How does a nanobody grip a surface that mixes oily side chains, charged groups and exposed backbone? Nonpolar groups need close-fitting neighbors, while any polar group taken out of water needs a new partner. The target here is the sporulation protein YqfC from Bacillales, or possibly one domain of it. Every structure and binding effect below is a computational prediction, presumably a reasonable guess, and none has been measured.

Target sequence: MRTSLSRRLRQAVANLMEIPKDAILDLPRITIIGGLQLYVENHKGIVEFTDHRLRLALNQGEMIILGKHLVVKSIFSKEILIEGEIDGIQYVH

Starting nanobody: QVQLQESGGGLVQPGGSLRLSCAASGSVSSILLMGWYRQPPGKQREWVATITRDGSTDYADSVKGRFAISRDNAKNTVYLQMNDLKPEDTAVYYCNAVMSTGISWGQGTQVTVSS

Structure prediction before any mutation:
Amino acid sequence: MRTSLSRRLRQAVANLMEIPKDAILDLPRITIIGGLQLYVENHKGIVEFTDHRLRLALNQGEMIILGKHLVVKSIFSKEILIEGEIDGIQYVH
Amino acid sequence: QVQLQESGGGLVQPGGSLRLSCAASGSVSSILLMGWYRQPPGKQREWVATITRDGSTDYADSVKGRFAISRDNAKNTVYLQMNDLKPEDTAVYYCNAVMSTGISWGQGTQVTVSS
Repeated sequence: MRTSLSRRLRQAVANLMEIPKDAILDLPRITIIGGLQLYVENHKGIVEFTDHRLRLALNQGEMIILGKHLVVKSIFSKEILIEGEIDGIQYVH
Repeated sequence: QVQLQESGGGLVQPGGSLRLSCAASGSVSSILLMGWYRQPPGKQREWVATITRDGSTDYADSVKGRFAISRDNAKNTVYLQMNDLKPEDTAVYYCNAVMSTGISWGQGTQVTVSS
């Protein structure tokens, strides 16, 4: 599913918006798994982190993840996997 | 329980260089990632650079090619080498450290780029 459909969708969006295809891979992406895990790709830094709030910098604006018992399970230069009860996601411009 | 202390800020002319230091103490083995941020006068704090436990680095577009983040594990210290400084780099620079359950911030060090 993700390999073929996701590739086609990204291609279609890039063509419609006239975005260079190599730039679309650099967009922030968020994946929520069962309301208990949240995975963010291509963020631009961690600004705030408590057991109930995670604030991430993005290319444009910020993302605020609200929840309970938030913990980092895995972290890389541009990727972060969070566990906890995910209550909400807000974008701030 | 990670404490961070920044140093190395100051007044420098455009085109000049500074090296900032961020010394970590306390439960330093719990640190997953460290980074540099800055708050220009009258603006919100913005991300500058990140270094992971395994040594991978990343930078904001506005500083790529001019700034370099590095780490000395023996001293538990992260550095920000800032070259070709411009007036828009004027800010209070903050270091942070991310643990699995939270984040620690330093108190900041002022960098002023002015003739």

Numbering is sequential along each chain rather than by an antibody scheme. Mutations are always in the binder, and target residues are marked as such.

The starting design lays CDR3 against target I46, F49 and V72, CDR1 against target V72 and I75, and CDR2 against target F76 to K78. Framework residues meet target K44 to V47. This design is the first running best.

## Variant 1

What does S56→A/S100→T, in CDR2 and CDR3, do?

Predicted binding is about the same. A56 gives up a marginal contact with target S77, and T100 keeps serine's backbone hydrogen bond to target V72. That bond needs no side-chain atoms, which may explain the tolerance.

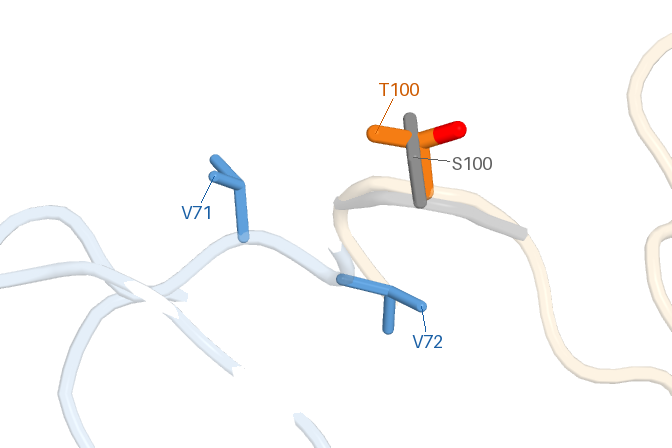
S100→T beside target V71 and V72, with the old side chain gray, the new one orange and the target blue. Dashes in these pictures mark polar contacts in a single prediction; some don't hold up in repeat predictions, and the text doesn't count them.

## Variant 2

How does V98→M/I103→R in CDR3 fare?

It is predicted to bind far more weakly. Binder V98 and I103 both lie against target I46, with I103 also reaching target F49, and the variant has no reliable pose. A longer chain and a charge probably suit this oily patch poorly, but their effects cannot be separated.

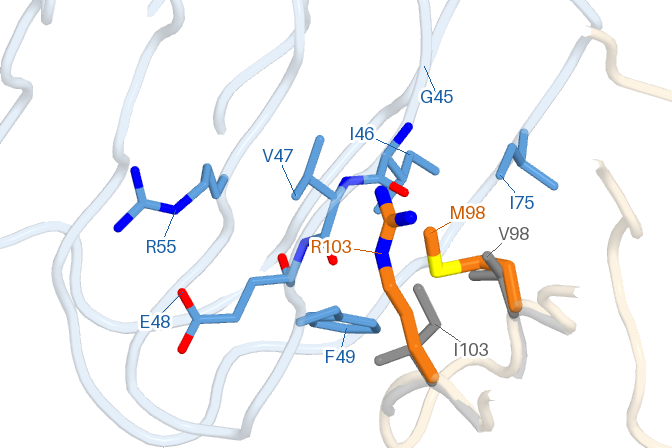
V98→M/I103→R overlaid on the earlier pose, near target I46, F49 and I75.

## Variant 3

What happens with S100→D/G102→D, which adds negative charge to CDR3?

The pair is predicted to be tolerated, with no clear gain. D100 retains the backbone bond to target V72, and D102, like glycine, only grazes target F49. Both carboxylates can presumably stay in water.

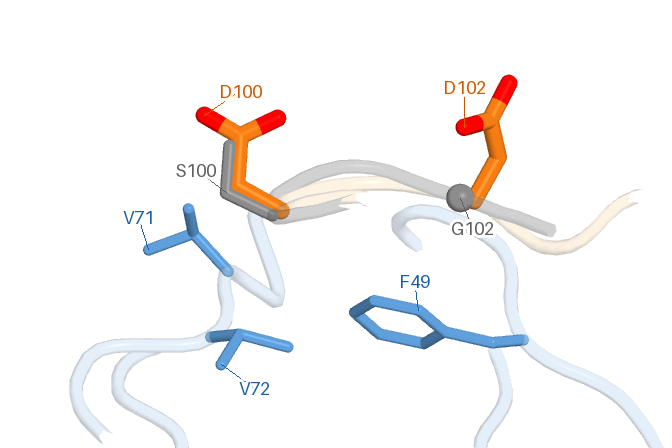
S100→D/G102→D with target F49, V71 and V72.

## Variant 4

What follows from L33→T in CDR1?

Predicted binding hardly changes. Threonine rests on target I75 as leucine does. Although smaller and more polar, it has a methyl group that may suffice for this contact. The starting design remains the running best.

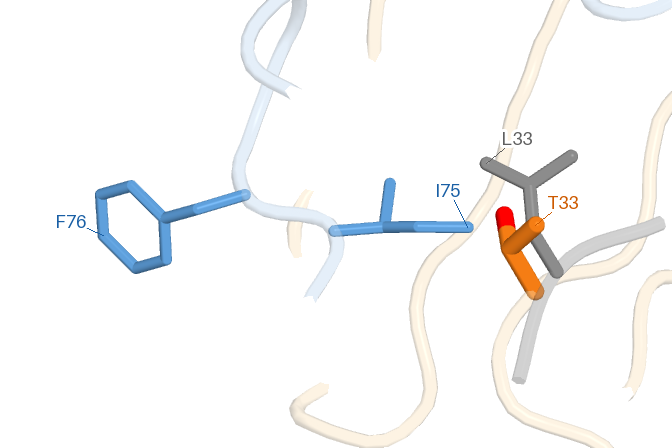
L33→T next to target I75 and F76.

## Variant 5

How does L32→M/T101→Y, in CDR1 and CDR3, compare?

It is an equally good predicted binder. Flexible, nonpolar M32 keeps leucine's contacts with target V72 and I75 and adds target S74. Y101 still only brushes target F49 and loses threonine's faint touch on target V71, so its ring finds little use.

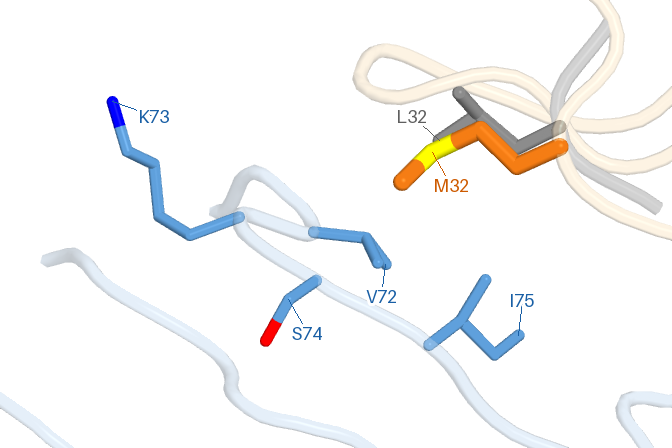
L32→M alongside target V72 to I75.

## Variant 6

What is the effect of S100→A alone?

Predicted binding is stronger, and this becomes the running best. The backbone bond to target V72 is unchanged, so the contacts do not explain the gain. The serine hydroxyl appears dispensable.

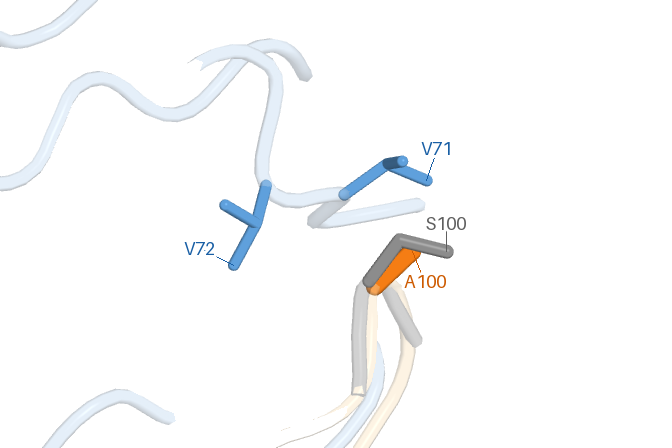
S100→A near target V71 and V72.

## Variant 7

What does L32→Y/L33→G/V98→P do to the running best?

The combination is predicted to be severely damaging. All three original residues touch target I75, with L32 also on target V72 and V98 on target I46. No dependable pose remains. Tyrosine adds bulk, glycine removes a side chain and proline constrains the backbone, and any of these could disrupt the fit.

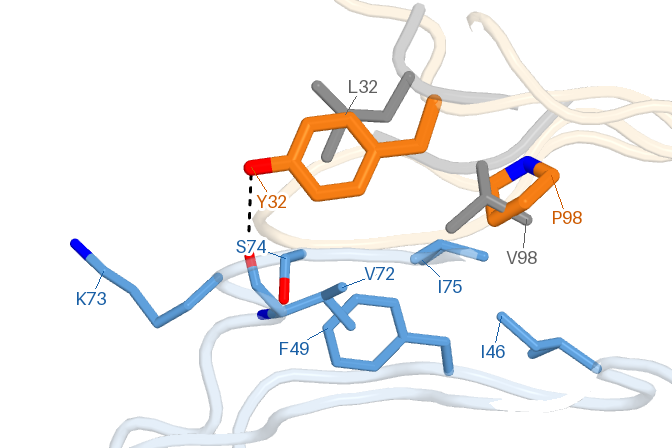
L32→Y and V98→P among target I46, F49, V72 and I75.

## Variant 8

How does A100→T/T101→I/I103→V in CDR3 turn out?

It is a poorer predicted binder. T100 keeps the backbone bond to target V72, I101 settles against target T50 and V71, and binder G102 gains a backbone bond to target F49. The shorter V103, however, trades target I46 for V47 while retaining E48 and F49. That loss, or giving up alanine at 100, may outweigh the new contacts.

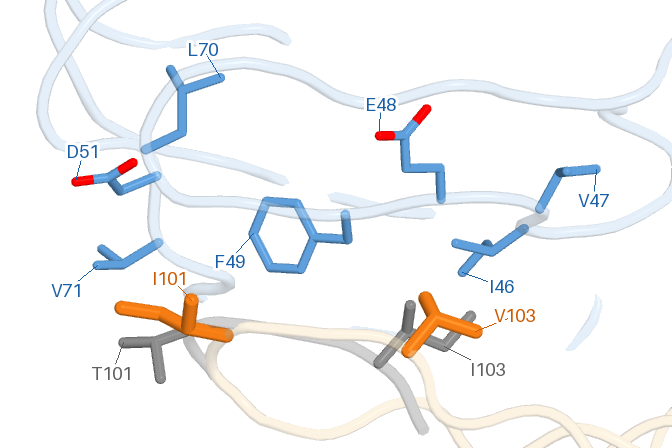
T101→I and I103→V with target I46 to F49 and V71.

## Variant 9

What comes of A100→Y/T101→L?

Predicted binding is much weaker. In the running best, A100 bonds to the target V72 backbone and T101 skims nearby residues, including target F49 and V71. The variant cannot be placed with confidence. Neighboring bulky side chains may distort the loop, though neither is tested alone.

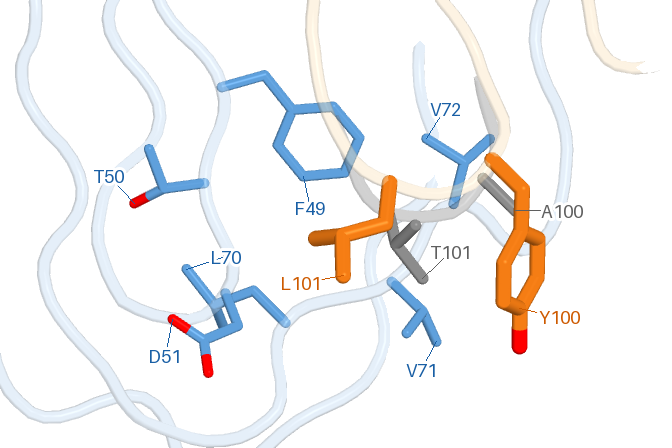
A100→Y/T101→L near target F49, V71 and V72.

## Variant 10

What does S56→H/A100→R bring?

The variant is predicted to bind more tightly and becomes the running best. R100 keeps the backbone pairing with target V72, and its side chain, a good hydrogen-bond donor, also reaches that residue's backbone. H56, like serine, has no steady target contact. Arginine is thus the likelier contributor, although the pair does not prove it.

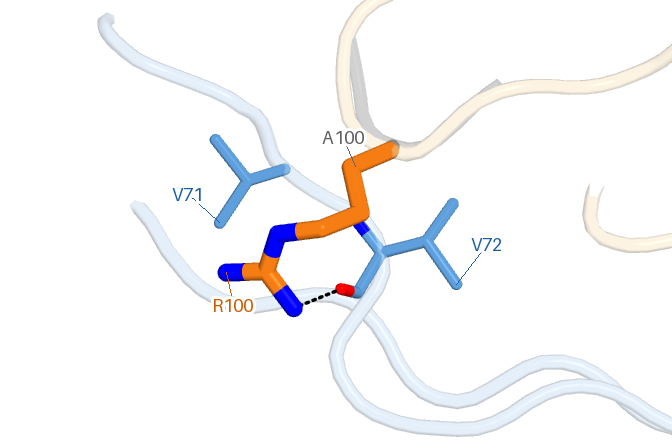
A100→R beside target V71 and V72.

## Variant 11

How does G102→A in CDR3 affect the design?

It is computed to be unfavorable. Alanine barely reaches target F49, just like glycine, while binder T101 gains contact with target V71. These contacts do not account for the decline; the loop may prefer glycine's flexibility in this setting.

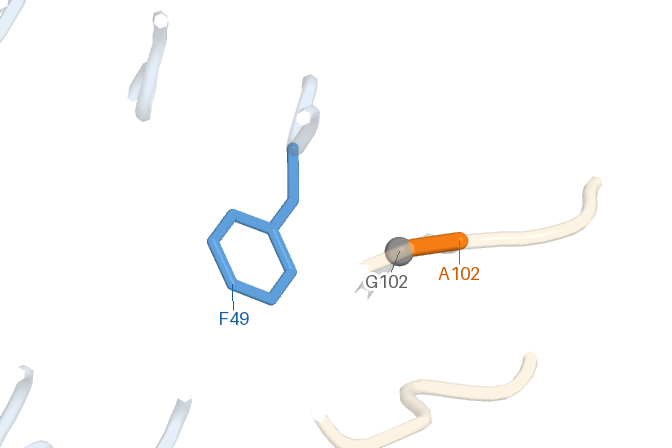
G102→A next to target F49.

## Variant 12

What is the result of T52→S/R100→T, in CDR2 and CDR3?

Predicted binding is far weaker. Lacking threonine's methyl group, S52 no longer rests on target F76. T100 preserves the backbone pairing with target V72 but loses arginine's side-chain bond. Both losses plausibly matter, in unknown proportions.

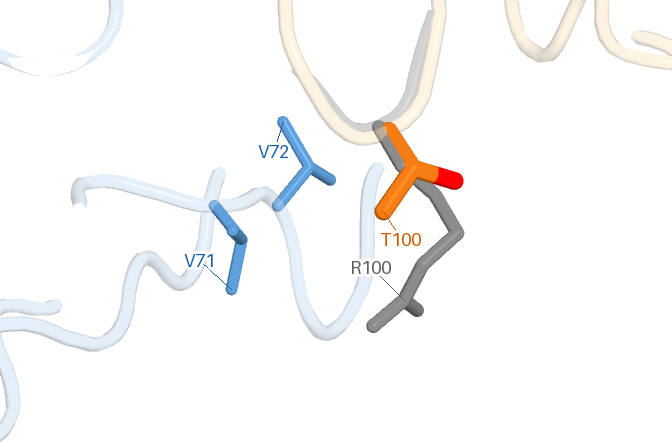
R100→T with target V71 and V72.

## Variant 13

What does L33→T do in the current running best?

This time it is predicted to be damaging. L33 now spans target I75 and F76, whereas threonine reaches only I75. In the starting design, leucine has no F76 contact to lose, which may be why the same mutation is tolerated there.

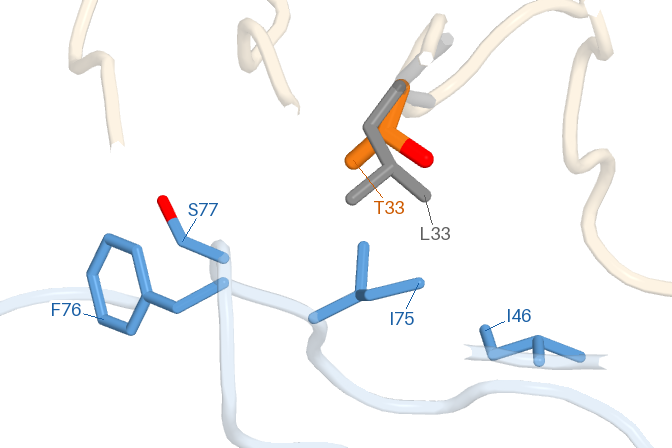
L33→T near target I46, I75, F76 and S77.

## Variant 14

How does R100→K/G102→A/I103→L in CDR3 perform?

It is a better predicted binder and takes over as the running best. L103 keeps isoleucine's contacts with target I46, E48 and F49, adds target V47, and forms a backbone bond with target F49. K100 retains only the backbone pairing with target V72, A102 still grazes target F49, and binder T101 meets target V71.

Since G102→A alone is unfavorable and lysine loses a bond, leucine's differently branched shape is the most plausible source of the gain. No variant isolates it, however.

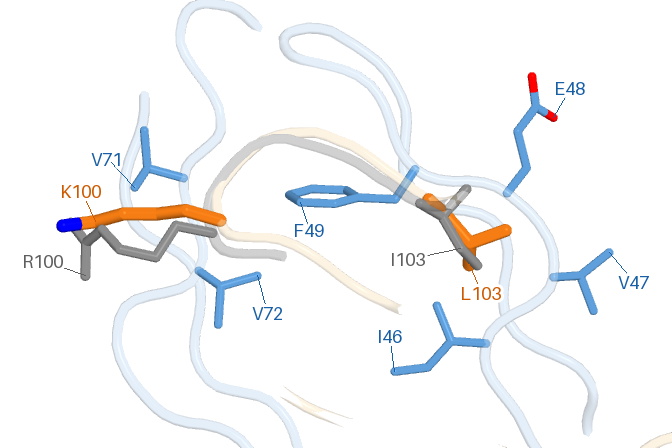
R100→K and I103→L with target I46 to F49, V71 and V72.

## Variant 15

What happens with T50→Q/N96→D, in CDR2 and CDR3?

The pair is computed to be highly unfavorable. Binder T50 sits against target S77 and N96 hydrogen-bonds to the target I46 backbone; the variant yields no trustworthy pose. Aspartate cannot donate a hydrogen bond as asparagine can, and glutamine needs more room than threonine. Either could be responsible.

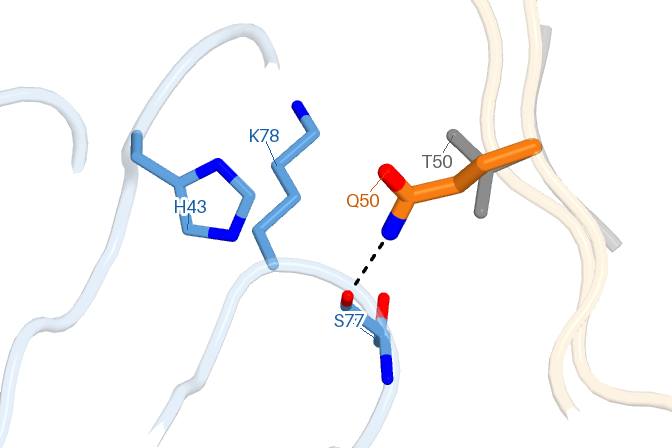
T50→Q near target H43, S77 and K78.

## Variant 16

How does L32→W/L33→F in CDR1 fare?

It is predicted to bind much more weakly. The leucines together cover target V72, I75 and F76, but the aromatic pair gives no convincing pose. The rings are nonpolar too, so size and shape are the likelier problem.

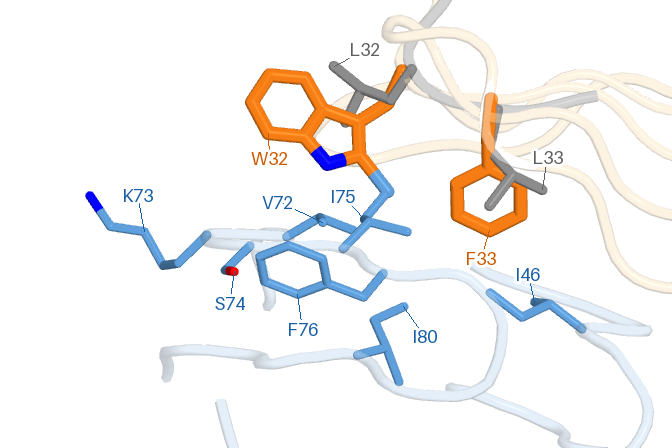
L32→W/L33→F among target V72, I75, F76 and I80.

## Variant 17

What does H56→Q in CDR2 change?

Predicted binding stays level, and H56 is kept. Histidine brushes target S77, while glutamine brushes both target F76 and S77. This position seems too peripheral for the swap to matter.

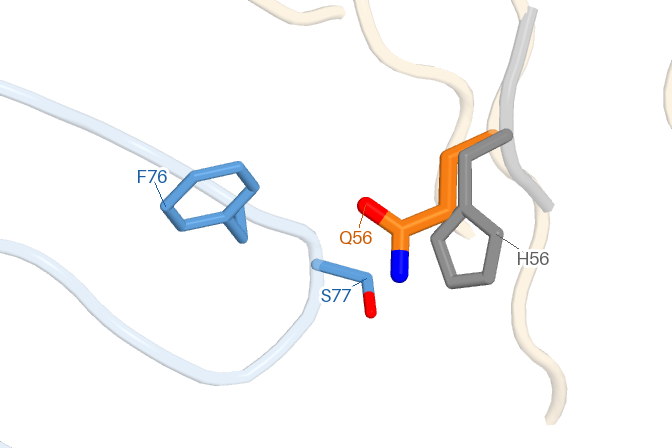
H56→Q beside target F76 and S77.

## Variant 18

What is the effect of L103→A?

The result is a far poorer predicted binder. Alanine keeps the backbone bond to target F49 but loses all of leucine's packing against target I46 to F49. Elsewhere, binder D58 loses its hydrogen bond to target S77. This single mutation suggests that backbone pairing cannot replace side-chain bulk here.

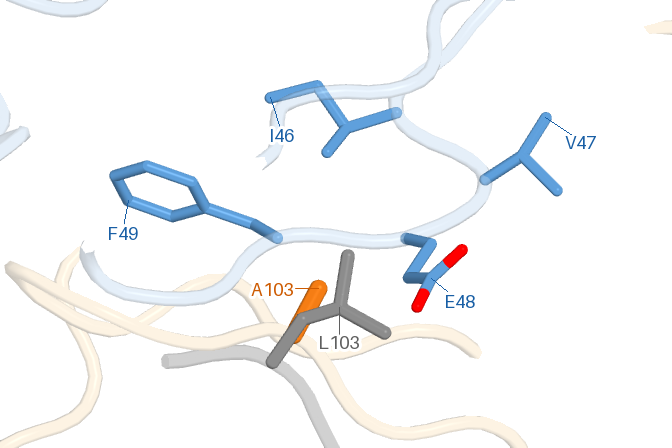
L103→A with target I46, V47, E48 and F49.

## The resulting design

Variant 14 is the overall best, carrying S56→H/S100→K/G102→A/I103→L relative to the start. Its predicted binding is far stronger than the starting design's, and its modelled interface is moderately confident.

Final nanobody: QVQLQESGGGLVQPGGSLRLSCAASGSVSSILLMGWYRQPPGKQREWVATITRDGHTDYADSVKGRFAISRDNAKNTVYLQMNDLKPEDTAVYYCNAVMKTALSWGQGTQVTVSS

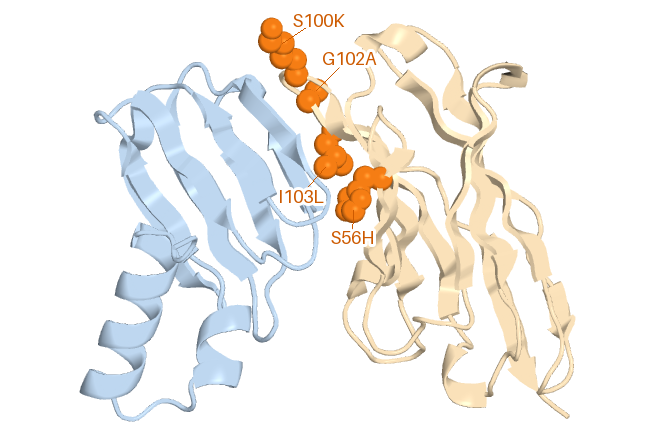
The final complex, with the target pale blue, the binder pale orange and side chains that differ from the start as orange spheres.

## What this target wants

The predictions favor medium-sized aliphatic side chains on the target's oily strands. The clearest case is binder position 103, where leucine covers target I46 to F49 and alanine falls far short. Binder L32, L33 and V98 gather around target I75, while L33 and T52 meet target F76. Methionine appears acceptable at 32.

Exposed target backbone supplies the main polar anchors: I46 for binder Y37 and N96, V47 for W105, F49 for L103 and V72 for position 100. Alanine, arginine and lysine at 100 all appear in improved variants, so no single side-chain type seems required. Binder D58 forms a salt bridge with target K78, and W47 lies against target K44, G45 and K78. Y37, W47, D58 and W105 are never mutated, so their roles rest on modelled contacts alone. Position 56 seems permissive, while the effects at 101 and 102 are harder to separate from their neighbors.

The predictions argue against shrinking 33 or 103 once they are well packed. They also disfavor combinations that put aromatic rings at both 32 and 33, bulk at both 100 and 101, charge at 96 or 103, proline at 98 or serine at 52, though individual blame in those variants remains uncertain.